Antibody Fv variants against a Methanothermobacter MPN domain-containing protein

The target, an MPN domain-containing protein from Methanothermobacter: MYPMGLVEKIFALAGFKPVRRVVVDSEVMDEVLEIARRSHPHEFAALLEGRQEGEVLHVTGLIFLPSETSDEGAVMDVLMLPPFTGAVGSVHSHPGPVNLPSAADLHFFSKNGLFHLIIAHPYTMETVAAYTRNGDPVDFEVVP

The starting Fv: VH: QITLKESGPTLVKPTQTLTLTCTVSGFDVTKRALHWIRQPPGKALEWLGVIFQGEGTKYNAAFMSRLTITKDNSKNQVVLTMNNMDPVDTATYYCARGIGTTGIFEYWGQGTLVTVSS VL: DIQMTQSPSSLSASVGDRVTITCKASQDIYDFLAWYQQKPGKAPKLLIYDASTRQTGVPDRFSGSGYGTDFTFTISSLQPEDIATYFCQQGDESPYTFGQGTKLEIK

The site is mostly loops and strands, including the target's N-terminus, Pro18 to Val22, Asn99 and Leu100, Met125 to Ala129, and Asp136 to Val142. Numbering runs sequentially along each chain and follows no antibody scheme. All structures and binding effects here are inferred by computation, and none is measured.

One would expect the heavy-chain lysine 31 to tyrosine mutant to bind far more tightly than the starting Fv. The starting Fv cannot be placed reliably on the target, whereas the mutant rests Tyr31, in CDR-H1, against target Met125. An aromatic ring probably suits this nonpolar side chain better than a flexible, charged lysine. This mutant becomes the parent sequence, the best so far and the basis for further replacements.

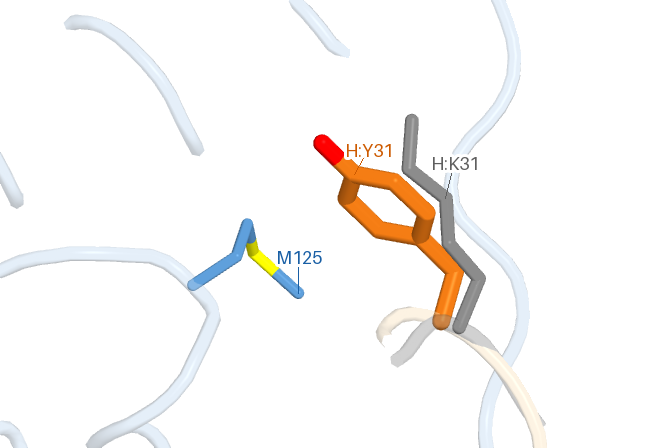
Heavy-chain lysine 31 to tyrosine beside target Met125, with the old side chain gray, the new one orange and the target blue. Here and below, any dashes link polar atoms that lie close in one sampled model; only those that persist from model to model count as bonds in the text.

As a result of heavy-chain glutamine 53 to phenylalanine and glycine 103 to isoleucine, predicted affinity decreases sharply. In the parent sequence, CDR-H2 Gln53 hydrogen bonds to target Asp139 and the backbone of target Phe140, while CDR-H3 Gly103 has no stable contact. The mutant has no dependable binding mode. Phenylalanine cannot make those hydrogen bonds, though the isoleucine may also contribute. Neither replacement is kept.

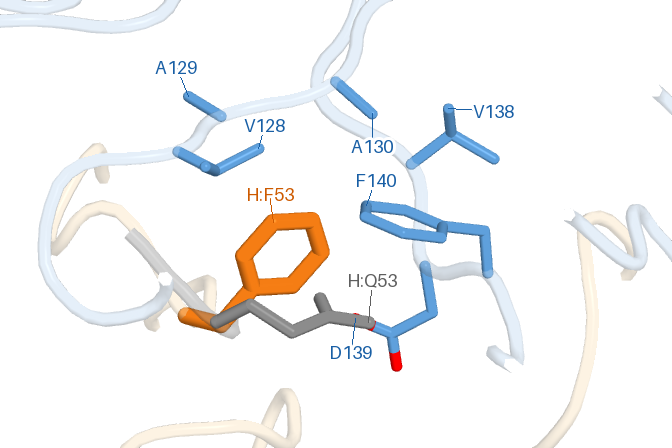
Heavy-chain glutamine 53 to phenylalanine, with target Val128, Asp139 and Phe140.

In the presence of heavy-chain threonine 101 to arginine and light-chain aspartate 92 to methionine, modelled binding appears greatly diminished. Thr101 in CDR-H3 hydrogen bonds to the backbone of target Arg20 and lies against target Arg21, Asp139 and Phe140, while Asp92 in CDR-L3 only grazes target Lys9. Arginine may be too long for the threonine's place, but the mutant's position is uncertain and the two effects cannot be separated. The parent sequence stays.

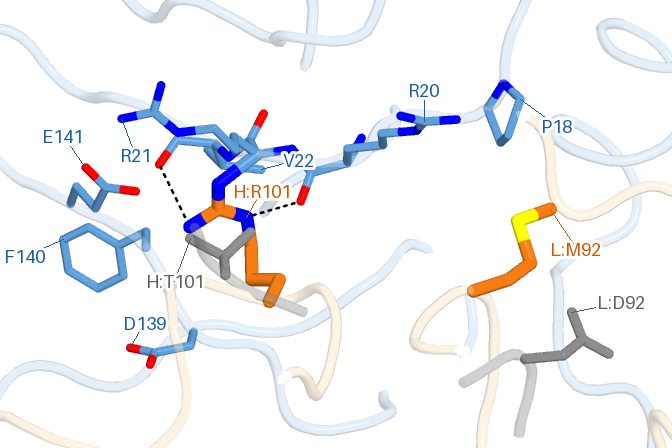
Heavy-chain threonine 101 to arginine and light-chain aspartate 92 to methionine, with target Arg20, Arg21, Asp139 and Phe140.

The light-chain phenylalanine 32 to tyrosine mutant is one to drop, as it is predicted to bind far worse. Phe32 in CDR-L1 sits against target Pro18 and Arg20, and with tyrosine no convincing complex emerges. The added hydroxyl may lack room or a hydrogen-bonding partner.

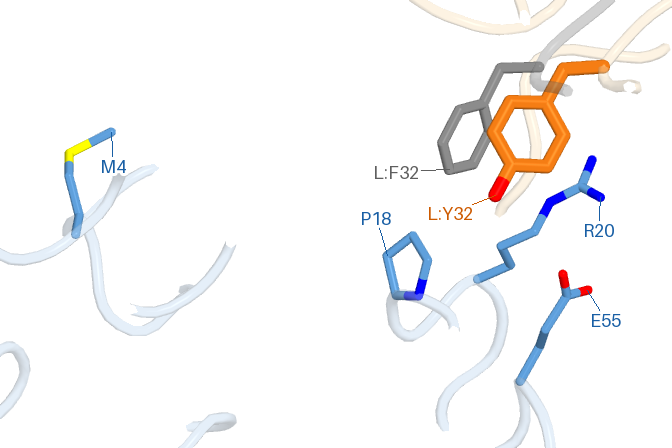
Light-chain phenylalanine 32 to tyrosine, with target Met4, Pro18, Arg20 and Glu55.

One would expect the mutant with heavy-chain aspartate 28 to serine and glutamate 55 to alanine to bind more tightly than the parent sequence. Neither position, in CDR-H1 and CDR-H2 respectively, consistently touches the target before or after, although heavy-chain Tyr31 now also reaches target Val142. Removing negative charge may ease the approach to a site with several acidic residues, but direct contacts do not explain the gain. Both replacements are carried forward.

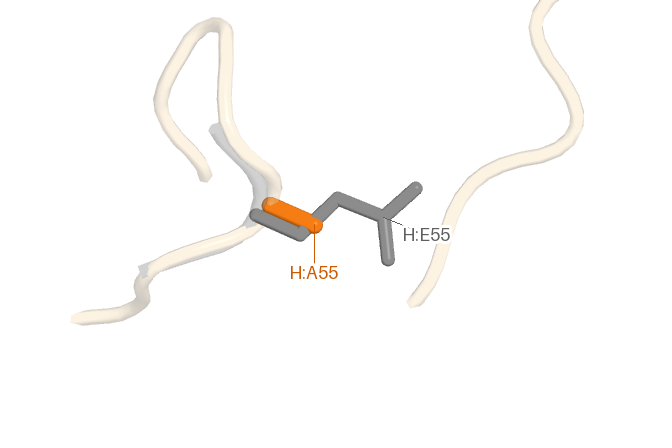
Heavy-chain glutamate 55 to alanine, with no target residue near enough to draw.

As a result of heavy-chain glycine 56 to valine, computed affinity increases greatly. This CDR-H2 glycine has no lasting contact, while valine nestles against target Leu100 and Pro137. Covering that hydrophobic patch is the likely benefit. Elsewhere, heavy-chain Thr101 takes over from Thr102 in leaning on target Arg20, light-chain Phe32 reaches target Met1, and light-chain Asp31 is no longer close to the like-charged target Glu55. Val56 joins the parent sequence.

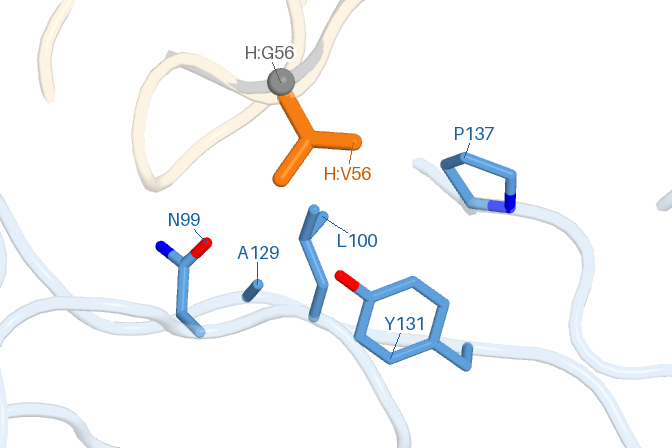
Heavy-chain glycine 56 to valine, with target Asn99, Leu100, Tyr131 and Pro137.

In the presence of light-chain aspartate 92 to glutamate, predicted binding appears essentially unaffected. In the current parent sequence Asp92 forms a salt bridge with target Lys9, whereas the longer glutamate only brushes target Met1, Pro3 and Met4. That bridge therefore seems to add little. The replacement is not kept.

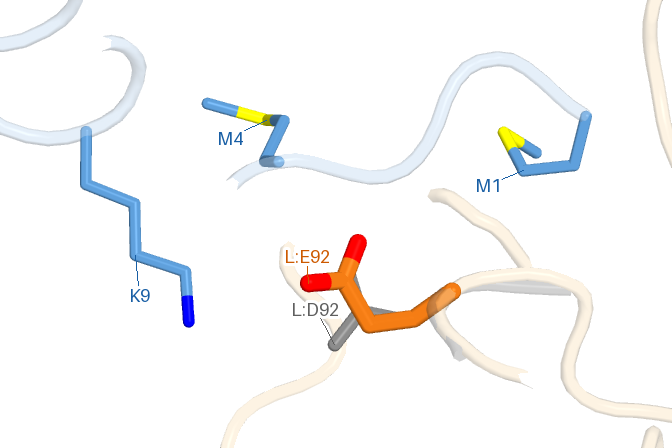
Light-chain aspartate 92 to glutamate, with target Met1, Met4 and Lys9.

The heavy-chain threonine 102 to isoleucine mutant brings no clear gain or loss in predicted binding. Thr102 in CDR-H3 touches target Met1, and their backbones share a hydrogen bond. Isoleucine lacks that bond but lies against both Met1 and Arg20 of the target, perhaps an even trade. Threonine stays.

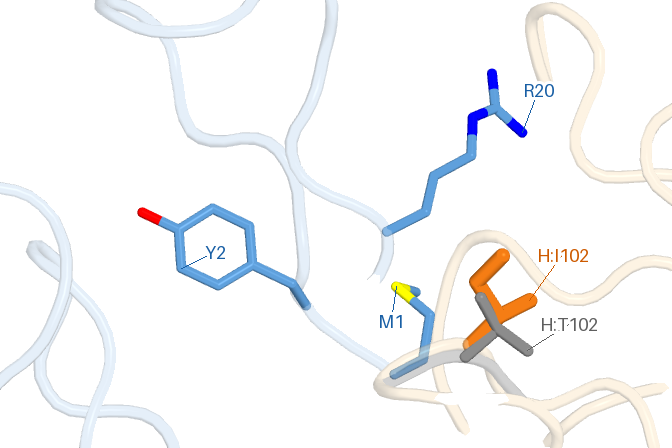
Heavy-chain threonine 102 to isoleucine, with target Met1, Tyr2 and Arg20.

One would expect heavy-chain glutamine 53 to arginine with light-chain phenylalanine 32 to asparagine to give much weaker binding than the parent sequence. Arg53 keeps the contacts with target Phe140 and adds target Val128, but loses the hydrogen bond to target Asp139. Asn32 hydrogen bonds to target Arg20, where the ring spans target Met1, Met4, Pro18 and Arg20. Heavy-chain Thr30, Tyr31 and Asn73 also lose contacts, and a new salt bridge from heavy-chain Lys58 to target Asp136 apparently cannot compensate. Lost nonpolar contact is a plausible cause, though either replacement could be responsible, and both are discarded.

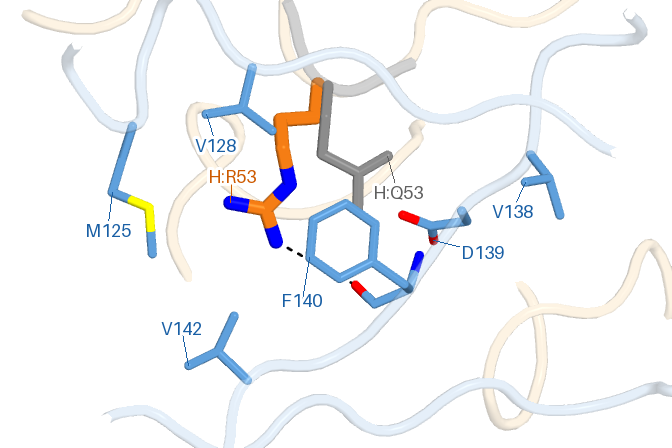
Heavy-chain glutamine 53 to arginine, with target Val128, Asp139 and Phe140.

With heavy-chain glycine 103 to asparagine and light-chain aspartate 50 to leucine, computed affinity holds. Gly103 skims target Met1, and asparagine finds no regular partner. In CDR-L2, leucine still touches target Arg20 but gives up both the aspartate's salt bridge to it and the like-charge encounter with target Glu55. These changes may roughly cancel. The parent sequence is unchanged.

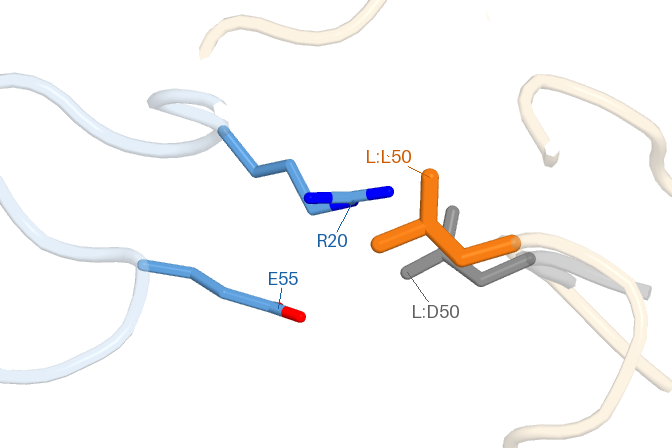
Light-chain aspartate 50 to leucine, with target Arg20 and Glu55.

In the presence of heavy-chain arginine 32 to alanine and light-chain aspartate 31 to glutamine, modelled binding appears diminished. Arg32 in CDR-H1 lies along target Asp139 and Glu141, forming a salt bridge with the former, which alanine scarcely reaches. Asp31 in CDR-L1 pairs with target Arg20, whereas glutamine merely grazes target Pro18. The lost charge pairs probably explain the decline, in unknown shares. Neither replacement is kept.

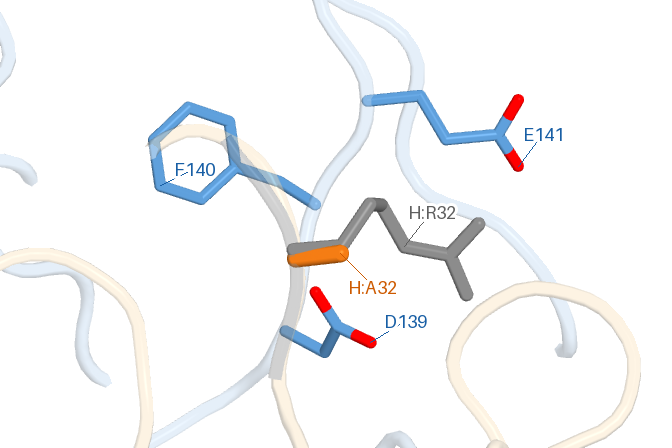
Heavy-chain arginine 32 to alanine, with target Asp139, Phe140 and Glu141.

The heavy-chain glycine 54 to glutamine mutant is dropped, with far worse predicted binding. The backbone of this CDR-H2 glycine hydrogen bonds to target Asn99 and the backbone of target Val128, while the mutant cannot be positioned with any certainty. So close an approach may leave no room for glutamine, or may need a conformation that favors glycine.

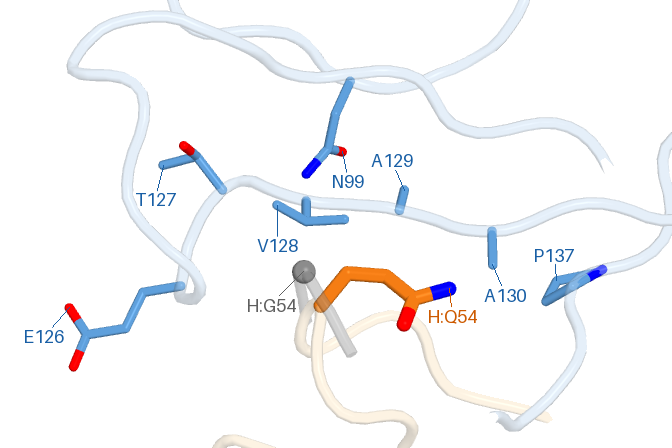
Heavy-chain glycine 54 to glutamine, with target Asn99, Thr127, Val128 and Ala129.

One would expect the heavy-chain glycine 100 to asparagine mutant to bind about as tightly as the parent sequence. This CDR-H3 glycine lightly touches target Arg20, Arg21, Asp139 and Glu141, while asparagine settles against Arg21. Neighboring heavy-chain Thr101 exchanges some contacts for others, apparently without net benefit. Glycine stays.

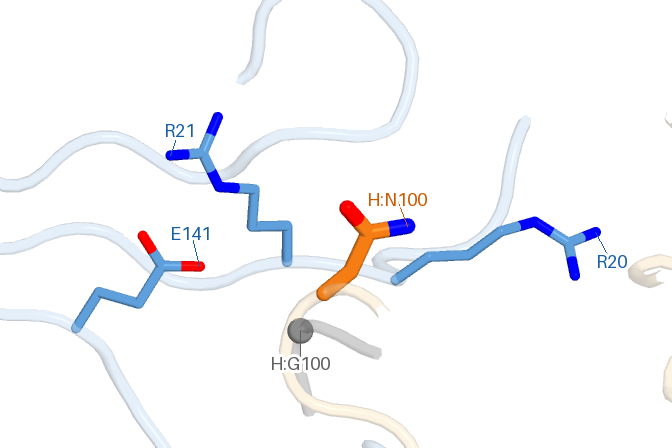
Heavy-chain glycine 100 to asparagine, with target Arg20, Arg21 and Glu141.

After heavy-chain glycine 103 to glutamate, predicted affinity holds. Glutamate rests on target Met1 and hydrogen bonds to its backbone, where glycine hardly touches, and contacts shift at heavy-chain Thr101 and Thr102. The cost of taking a charge out of water may offset the new bond. The replacement is not kept.

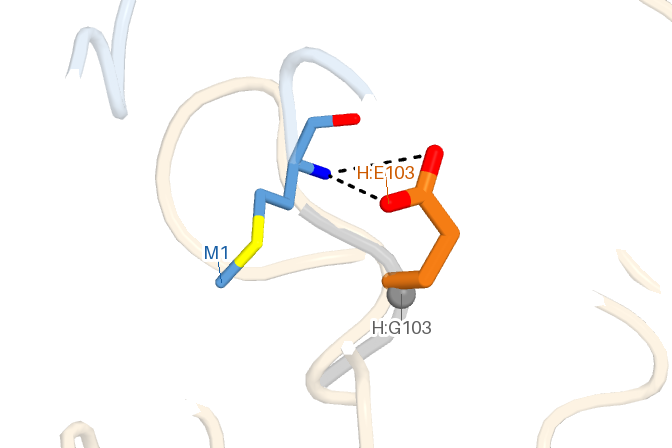
Heavy-chain glycine 103 to glutamate, with target Met1.

The best design overall carries heavy-chain aspartate 28 to serine, lysine 31 to tyrosine, glutamate 55 to alanine and glycine 56 to valine. It has a confidently modelled interface and is predicted to bind far better than the start.

Its sequence: VH: QITLKESGPTLVKPTQTLTLTCTVSGFSVTYRALHWIRQPPGKALEWLGVIFQGAVTKYNAAFMSRLTITKDNSKNQVVLTMNNMDPVDTATYYCARGIGTTGIFEYWGQGTLVTVSS VL: DIQMTQSPSSLSASVGDRVTITCKASQDIYDFLAWYQQKPGKAPKLLIYDASTRQTGVPDRFSGSGYGTDFTFTISSLQPEDIATYFCQQGDESPYTFGQGTKLEIK

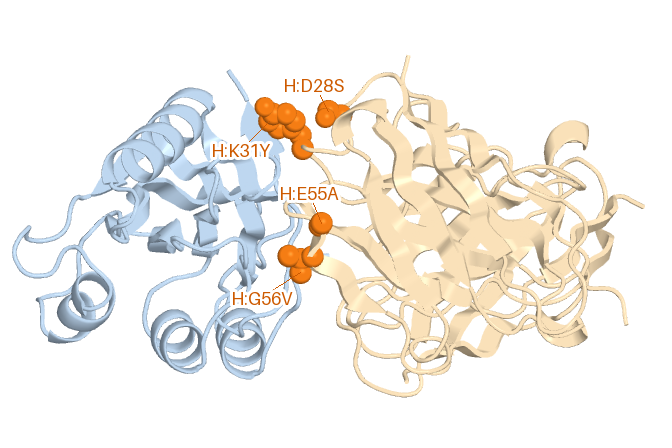
The whole final complex, with the target pale blue, the Fv pale orange and side chains that differ from the start as orange spheres.

For this target, the predictions favor an aromatic ring at heavy-chain 31 against target Met125 and Val142, a compact hydrophobic side chain at heavy-chain 56 against target Leu100 and Pro137, and phenylalanine at light-chain 32 against target Pro18 and Arg20. They also favor glycine at heavy-chain 54. On evidence from paired replacements only, they prefer hydrogen-bonding Gln53 and Thr101 in the heavy chain, small neutral residues at heavy-chain 28 and 55, and complementary charges from heavy-chain Arg32 to target Asp139 and light-chain Asp31 to target Arg20. Heavy-chain 100, 102 and 103 and light-chain 50 and 92 tolerate some variation without predicted gain. The predictions argue against adding bulk at heavy-chain 54, probably also at 53 and 101, and against making light-chain 32 more polar.